Researcher: A histidine stands among small and hydrophobic side chains on one helix of our site, with acidic residues close by. The target is an ANTAR domain-containing protein from Saccharopolyspora, possibly just one domain of it, and the design is an 88-residue minibinder.

Target: MSPSSHHGIVGQVQAAVDTALVKVLTVDAAAMPRVRSQVQHALGLLVQIDGDQAIIVHDAADVIRAADEHLNAGRWQEARCALVTARGRLARPGARYTGTTSPTDNPTPE

Starting binder: NNSNGLSSSTVIKIIVAVSKGLKDKKLFRMFLQLIKMAKDYYKESGGDKEKTKKFLREKYERRAKKLGREDDPEVKKRFEKILEIIDQ

In silico complex, binder last:
């Protein structure tokens, strides 16, 4: 098992969200089915995440799901905001590591 | 006989249907776990829909009971949607 297997799938979710966001920002309304398809692809990747990681990404998954609902309703600006939020939640330090500073009581070797 | 996994489009359809309007993160996690179990069991059973649905119902009942949600009609409705989509 590779040491980054969960970050690998989380990384794929991040890439799917980034792709959807770029498409929303750079394409006209005719491309919206492709944006929604990319958002749904991100949701599908959640099943491949190890159960331990599912809780960590839930807050991002919730806004990815909300983005899909917004796109279905034609609420483009709301979908864009949700995707920005999802990107930010996927980049949170808790999904990578927290280091050894005072907010986390984690005594690593260094 | 040999490639009887749930298709990616079926899994995505289930996730979209289950997650629509769902705000409770414990329920969301439970349903994702159920979908993963269904995917794994469907493959192991050689694509047997009836065995997969029976297996999944047993797992749902235990997990929903643990959350105190076994009698919630909204939760039951979402679970039954999973079974409907598997039948498609």
């Amino acid at each position: 098992m590779s040491p980054s297997s969960h970050h690998g799938i989380v990384g794929q979710v991040q890439a799917a969200v980034d792709t959807a966001l770029v498409k929303v920002l750079t394409v006209d309304a005719a491309a919206m089915p492709r944006v929604r398809s990319q958002v749904q692809h991100a949701l599908g990747l959640l099943v491949q995440i190890d159960g331990d990681q599912a809780i960590i990404v839930h807050d991002a998954a919730d806004v990815i799901r909300a983005a899909d609902e917004h796109l279905n309703a034609g609420r483009w600006q709301e979908a864009r905001c949700a995707l920005v939020t999802a990107r930010g939640r996927l980049a949170r330090p808790g999904a990578r590591y927290t280091g050894t500073t005072s907010p986390t009581d984690n005594p690593t070797p260094e | 006989n040999n490639s009887n996994g749930l298709s990616s489009s079926t899994v995505i359809k289930i996730i979209v249907a289950v997650s629509k309007g769902l705000k409770d993160k414990k329920l969301f996690r439970m349903f994702l776990q159920l979908i993963k179990m269904a995917k794994d069991y469907y493959k192991e059973s050689g694509g047997d829909k009836e065995k997969t649905k029976k297996f999944l119902r047993e797992k749902y009942e235990r997990r929903a009971k643990k959350l105190g949600r076994e009698d919630d009609p909204e939760v039951k409705k979402r679970f039954e949607k999973i079974l409907e989509i598997i039948d498609q």

Modeller: All structures and binding outcomes here are computed predictions, not assay measurements. The starting binder has no reliable pose on the target. Each mutant is compared with the reference, the best design so far, and every replacement is in the binder.

Researcher: What happens with p.Lys23Glu in the loop and p.Lys36Ala in helix 2?

Modeller: The modelled interface deteriorates. Both replacements remove a positive charge, but neither design settles into a trustworthy pose, so contacts cannot explain the difference.

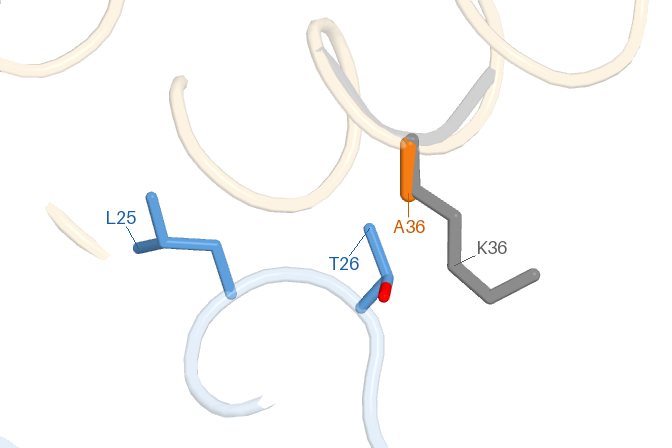
Close-up of p.Lys36Ala near target Leu25 and Thr26, with the old binder overlaid on the new pose, the old side chain gray, the new one orange and target residues blue. Each close-up shows one of several predicted models, with close polar atoms joined by dashes; the text goes by what most predictions agree on, which may be fewer bonds.

Researcher: And p.Ile12Val in helix 1 with p.Lys36Arg?

Modeller: That mutant comes out far ahead in the prediction and becomes the reference. A confident pose appears, with Val12 against target Gln40 and Leu43, and the binder's Arg36 against target Val47. The smaller valine may fit that helix more easily, though the credit belongs to the pair.

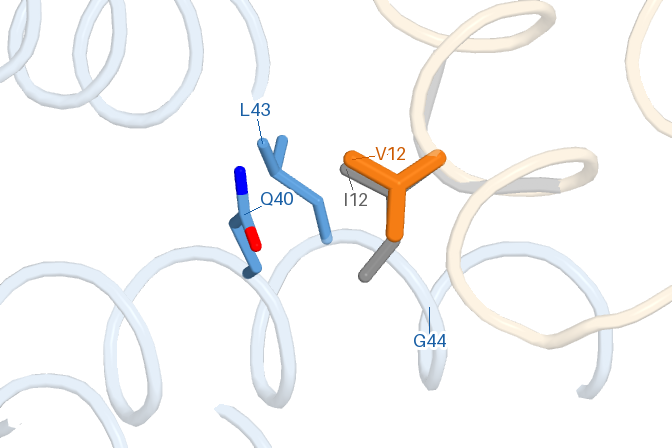
Position 12 in p.Ile12Val, with target Gln40, Leu43 and Gly44, the old binder overlaid on the new pose.

Researcher: What about p.Ser8Gln and p.Val16Lys, both in helix 1?

Modeller: The modelled interface improves, and both are carried forward. Gln8 grazes target Gln40, where serine had no stable contact. Val16 rested on target Arg65; Lys16 also reaches target Leu43 and Glu69 and forms salt bridges with Asp68 and Glu69. That pairing plausibly outweighs its closeness to the target's positive Arg36.

Elsewhere, Ile15 meets target Leu46, Ser19 meets Ala61, and the Gly21 backbone hydrogen-bonds to Asp62. Binder Lys20 and Lys25 lose their salt bridges to Glu69 and Asp59, respectively.

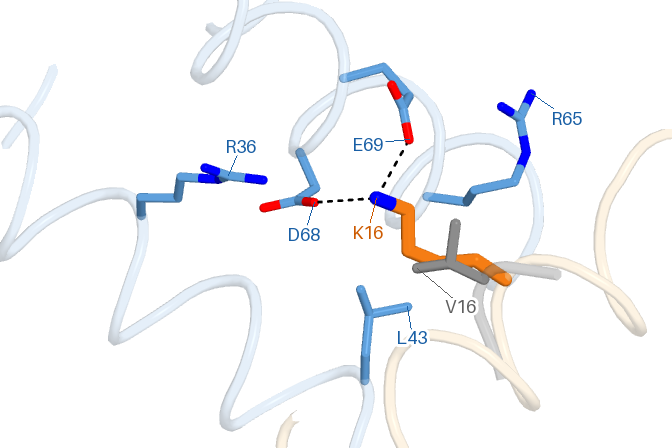
The p.Val16Lys replacement among target Arg36, Leu43, Arg65, Asp68 and Glu69.

Researcher: How do p.Lys23Ala and, in helix 2, p.Lys25Met fare?

Modeller: They are much inferior by the score, and the contacts do not show why. Position 23 still brushes target His58, Met25 lies on Ile55 and His58 as lysine did, and binder Val11 even gains contact with target Val47.

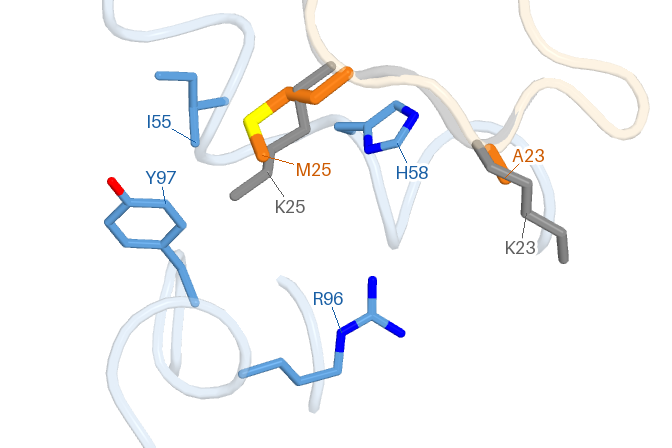
Replacements p.Lys25Met and p.Lys23Ala, with target Ile55, His58, Arg96 and Tyr97.

Researcher: What does p.Ile35Ala in helix 2 do alone?

Modeller: It comes out ahead in the prediction and joins the reference. Isoleucine pressed on target Val47, which alanine hardly reaches. However, binder Val11 now meets Val47, and Leu32 gains target Ile49 and Ala54. Removing bulk seems to let the neighbours settle onto this hydrophobic surface.

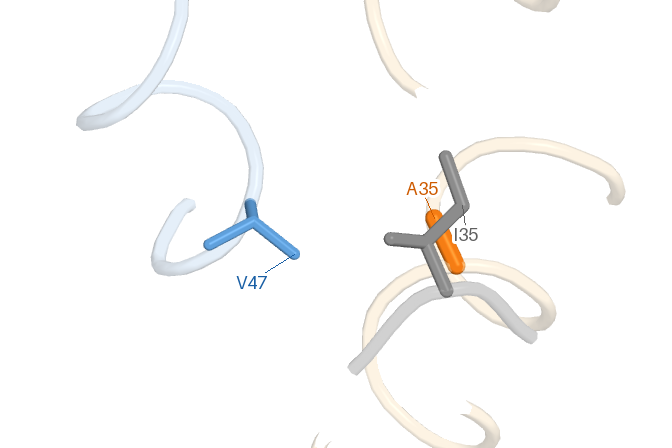
The p.Ile35Ala replacement beside target Val47.

Researcher: And p.Phe28Met with p.Leu32Ile, along the same helix?

Modeller: The modelled interface deteriorates sharply. Phe28 covered target Ala54, Val57, His58 and Ala61, whereas methionine keeps only His58 and Ala61. Ile32 retains target Leu46 but trades Ile49 and Ala54 for Val47 and His58. Binder Leu22 loses its backbone hydrogen bond to His58, and Arg29 its salt bridge to Asp52. Both replacements stay hydrophobic, so shape probably matters here.

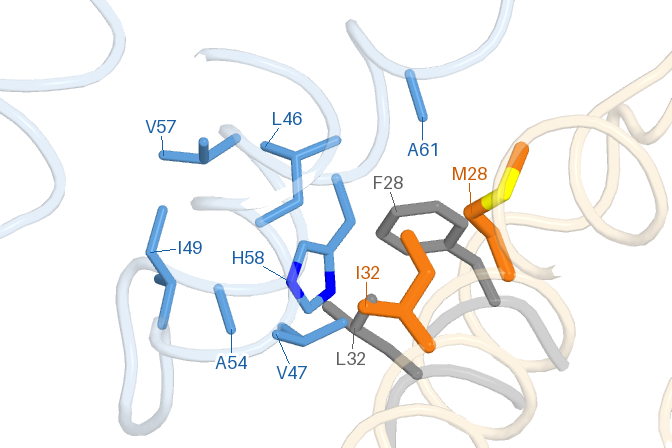
Replacements p.Leu32Ile and p.Phe28Met, with target Leu46, Val47, Ile49, Ala54, Val57, His58 and Ala61.

Researcher: What of p.Gln8Thr with p.Asp24His in the loop?

Modeller: The prediction is essentially level, so the reference stays. Thr8 gives up glutamine's glancing contacts with target Gln40, His41 and Gly44, while His24 skims target His58 as aspartate did. Both positions appear peripheral.

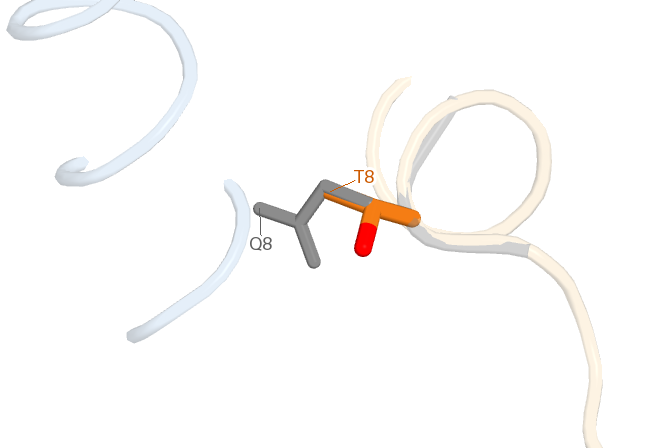
Position 8 in p.Gln8Thr, the old binder overlaid on the new pose, with no target residue near enough to draw.

Researcher: What does p.Lys25Met do by itself?

Modeller: The score hardly moves, and it is not retained. Methionine keeps target Ile55 and His58 and adds Ala54. Binder Gln33 gains target Gly51, while the Arg29 salt bridge to Asp52 disappears. This casts suspicion on Ala23 in the earlier pair, although the reference has changed since.

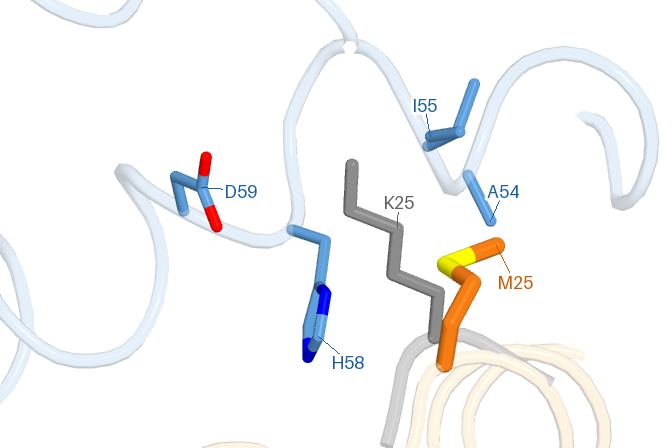
The p.Lys25Met replacement with target Ala54, Ile55, His58 and Asp59.

Researcher: How about p.Val12Asn and p.Asp24Thr?

Modeller: This mutant falls far behind in the prediction. Asn12 exchanges valine's packing on target Gln40 and Leu43 for hydrogen bonds to the backbone of Gln40 and Gly44. Position 24 still only brushes target His58. The likelier cause is position 12, where burying a polar amide may cost more than its bonds repay.

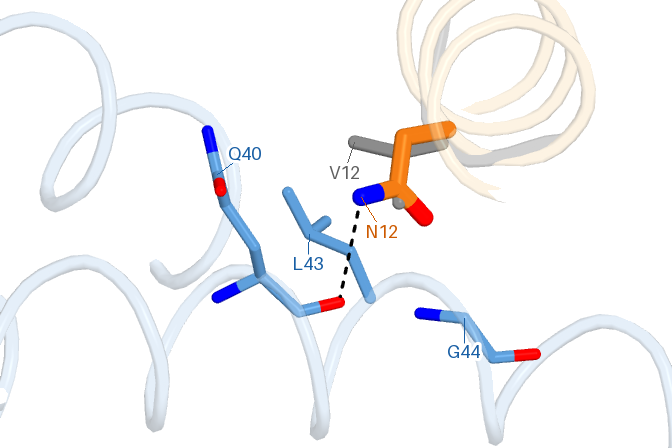
The p.Val12Asn replacement facing target Gln40, Leu43 and Gly44.

Researcher: And p.Val12Gln with p.Ser19Gln, both in helix 1?

Modeller: That is greatly inferior by the score, and no reliable pose remains. Val12 sat against target Gln40 and Leu43, and Ser19 against Ala61. Longer polar side chains may crowd these close approaches, but their effects cannot be separated.

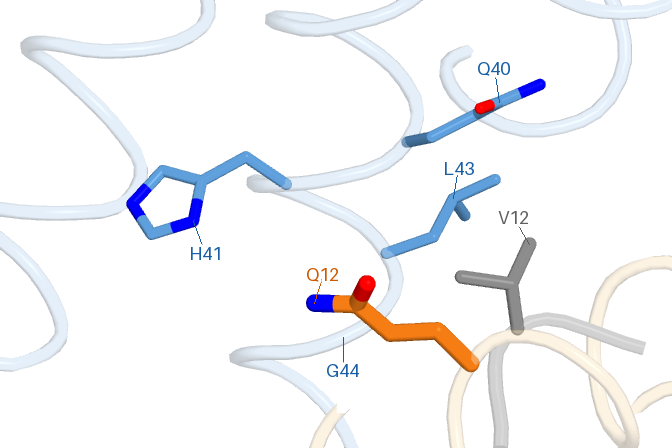
The p.Val12Gln replacement with target Gln40, His41, Leu43 and Gly44.

Researcher: What about p.Arg36Gln in the binder's helix 2?

Modeller: The modelled interface holds about steady, and arginine stays. In this reference it only skirts target Val47 through Asp50. Glutamine packs against Val47 and hydrogen-bonds to the backbone of Val47 and Ile49. The positive charge looks dispensable, and extra bonds bring no evident gain.

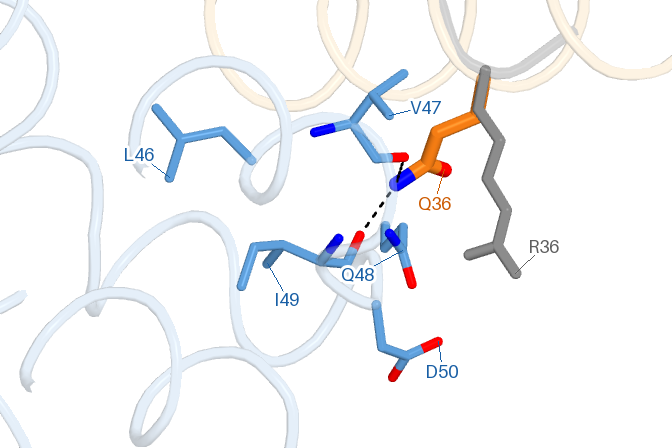
The binder's p.Arg36Gln beside target Leu46, Val47, Gln48, Ile49 and Asp50.

Researcher: What follows from p.Phe28Glu and p.Arg29Leu?

Modeller: The modelled interface deteriorates severely, leaving no confident placement. Glutamate puts a charge where the ring covered a largely nonpolar target patch. Leucine cannot reproduce the salt bridge to target Asp52 made by Arg29, which also lay on Gly51 and Ala54. That bridge vanished harmlessly with Met25, so losing the ring is the stronger suspect.

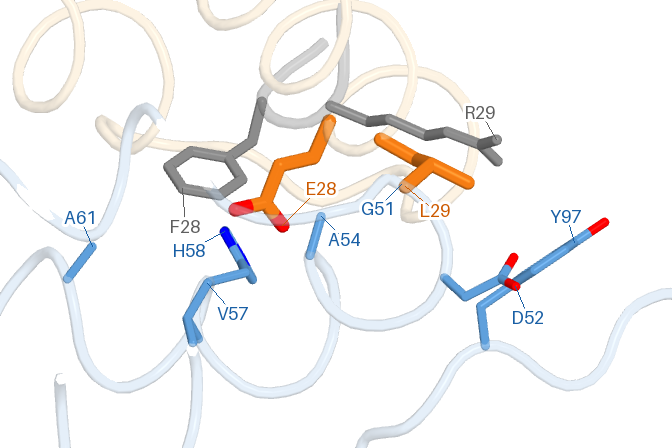
Replacements p.Phe28Glu and p.Arg29Leu, with target Gly51, Asp52, Ala54, Val57, His58, Ala61 and Tyr97.

Researcher: And p.Lys23Val together with p.Lys25Met?

Modeller: They roughly tie with the reference by the score and are not kept. Val23 makes a backbone hydrogen bond to target His58, which lysine only brushed. Met25 brings the same contact changes as it did alone. Position 23 apparently need not be charged, so charge alone would not explain the alanine mutant.

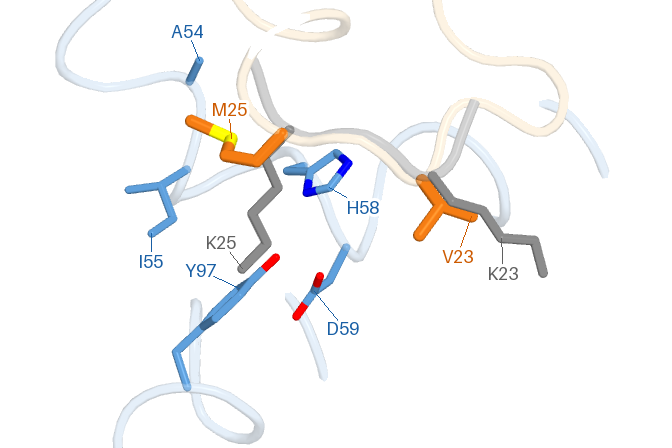
Replacements p.Lys25Met and p.Lys23Val, with target Ala54, Ile55, His58, Asp59 and Tyr97.

Researcher: How does p.Lys16Val fare with p.Lys39Met in helix 2?

Modeller: It comes out behind in the prediction. Val16 keeps only target Arg65, giving up Leu43 and the salt bridges to Asp68 and Glu69, and binder Val12 also loses Leu43. Met39 rests on target Val47 just as lysine did. This suggests that position 16 benefits from lysine's reach and charge.

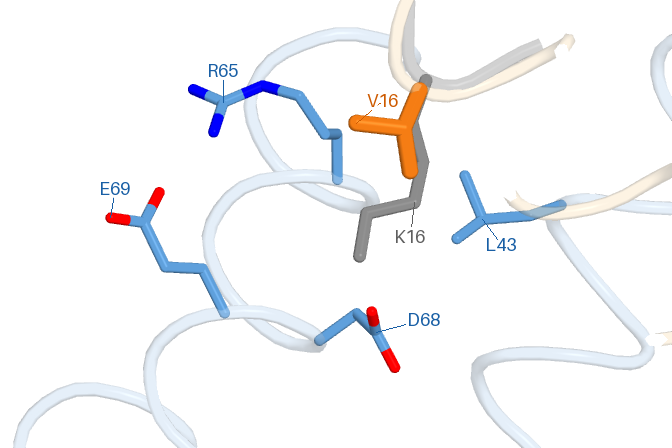
The p.Lys16Val replacement with target Leu43, Arg65, Asp68 and Glu69.

Researcher: What about p.Val12Ile with p.Ala35Phe?

Modeller: The pair is inferior by the score. Ile12 touches target Gln40 and Leu43 as valine did. Phe35 presses on target Val47, but binder Val11 loses that contact, and Leu32 loses target Leu46 and Ala54. As with isoleucine, bulk at position 35 may hold the neighbours away, though Ile12 could contribute.

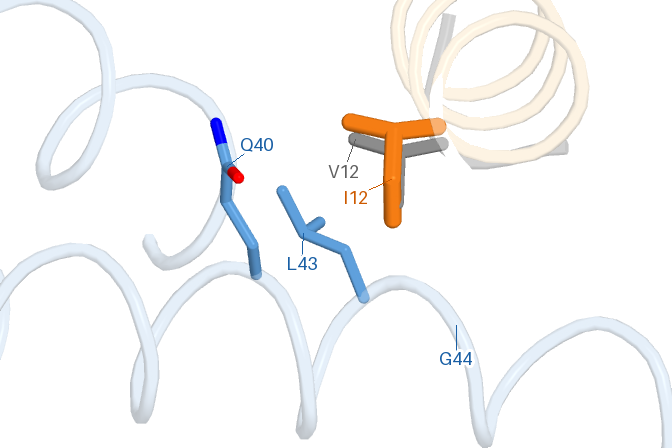
The p.Val12Ile replacement facing target Gln40, Leu43 and Gly44.

Researcher: And p.Ser19His alone?

Modeller: The modelled interface deteriorates greatly. Histidine keeps serine's contact with target Ala61, adds His58 and Asp62, and hydrogen-bonds to the His58 backbone. Meanwhile binder Lys16 loses its salt bridge to Glu69, Lys20 leaves Arg65, and Gly21 loses its bond to Asp62. The ring seems too large, gaining contacts at its neighbours' expense.

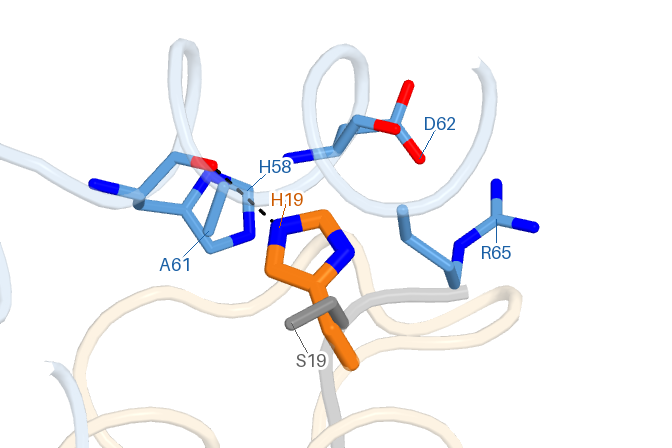
The p.Ser19His replacement with target His58, Ala61, Asp62 and Arg65.

Researcher: What do p.Lys20Tyr in the loop and p.Lys25Gln give?

Modeller: There is little change in the prediction, and the reference stands. Tyr20 lies on target Arg65, and Gln25 on Ile55 and His58, as the lysines did. Binder Gln33 gains target Gly51. These positions seem to offer packing surface that does not depend on charge.

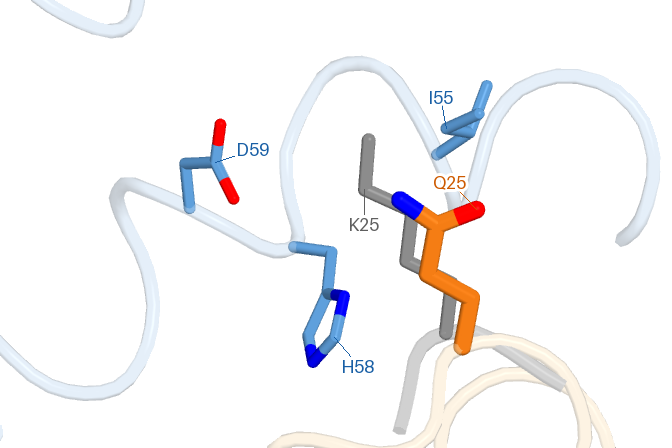
The p.Lys25Gln replacement with target Ile55, His58 and Asp59.

Researcher: How about p.Val11Arg in helix 1 with p.Leu32Tyr?

Modeller: That comes out far behind in the prediction. Both keep their packing partners and add hydrogen bonds to the target backbone, Arg11 at Gly44 and Tyr32 at Leu46 and Ile49. Despite further gains elsewhere, binder Gly21 loses its bond to target Asp62, and Arg29 loses Asp52 and Ala54. The larger, more polar side chains may shift the binder's seating.

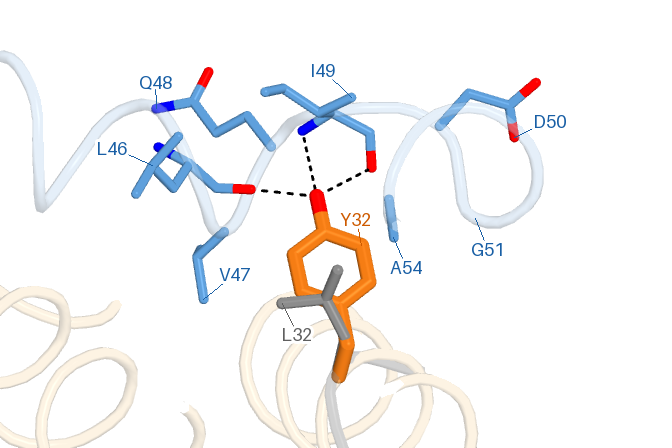
The p.Leu32Tyr replacement with target Leu46 through Gly51 and Ala54, the old binder overlaid on the new pose.

Researcher: And p.Asp24Asn with p.Phe28Met?

Modeller: The result is far inferior by the score. Asn24 loses a faint contact with target His58, and Met28 retains only His58 from the ring's patch. Binder Leu22 loses its backbone bond to His58, and Leu32 leaves target Leu46 and Ile49. Both Met28 mutants fare badly, suggesting that a flexible chain cannot stand in for the flat ring.

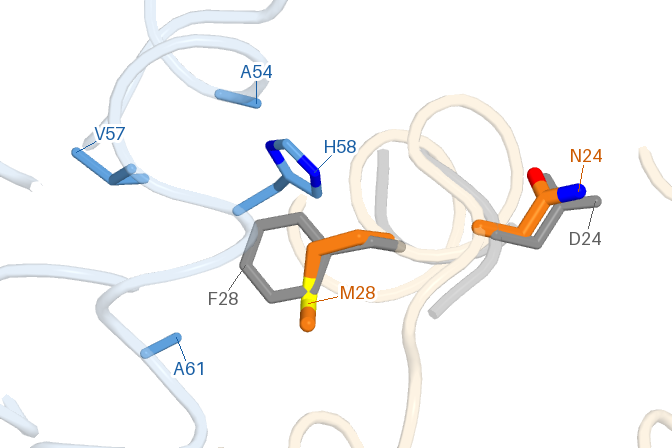
Replacements p.Phe28Met and p.Asp24Asn, with target Ala54, Val57, His58 and Ala61.

Researcher: Which design is best overall?

Modeller: The one carrying p.Ser8Gln, p.Ile12Val, p.Val16Lys, p.Ile35Ala and p.Lys36Arg. It is far superior to the start by the score, with a confidently predicted interface.

Final binder: NNSNGLSQSTVVKIIKAVSKGLKDKKLFRMFLQLARMAKDYYKESGGDKEKTKKFLREKYERRAKKLGREDDPEVKKRFEKILEIIDQ

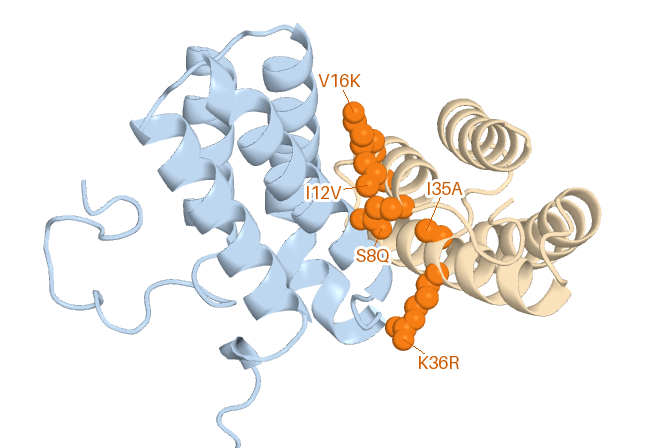
The whole final complex, with the target pale blue, the binder pale orange and side chains that differ from the start as orange spheres.

Researcher: What does this target want from a binder?

Modeller: The predictions favor closely fitted hydrophobic side chains: Val11, Val12 and Ile15 along target Leu43, Leu46 and Val47, Leu32 against Leu46, Ile49 and Ala54, and the Phe28 ring across Ala54, Val57, His58 and Ala61. Beside these, they favor a long positive side chain at binder position 16 for target Asp68 and Glu69, and a loop whose Gly21 and Leu22 backbone can bond to Asp62 and His58.

Single replacements give the clearest evidence, and they favor small residues at binder positions 19 and 35. Positions 8, 20, 25 and 36 look more tolerant. Mostly from paired replacements, the predictions argue against polar or bulkier residues at 11, 12 and 32, against giving up the ring at 28, and against adding hydrogen bonds at the cost of the surrounding fit.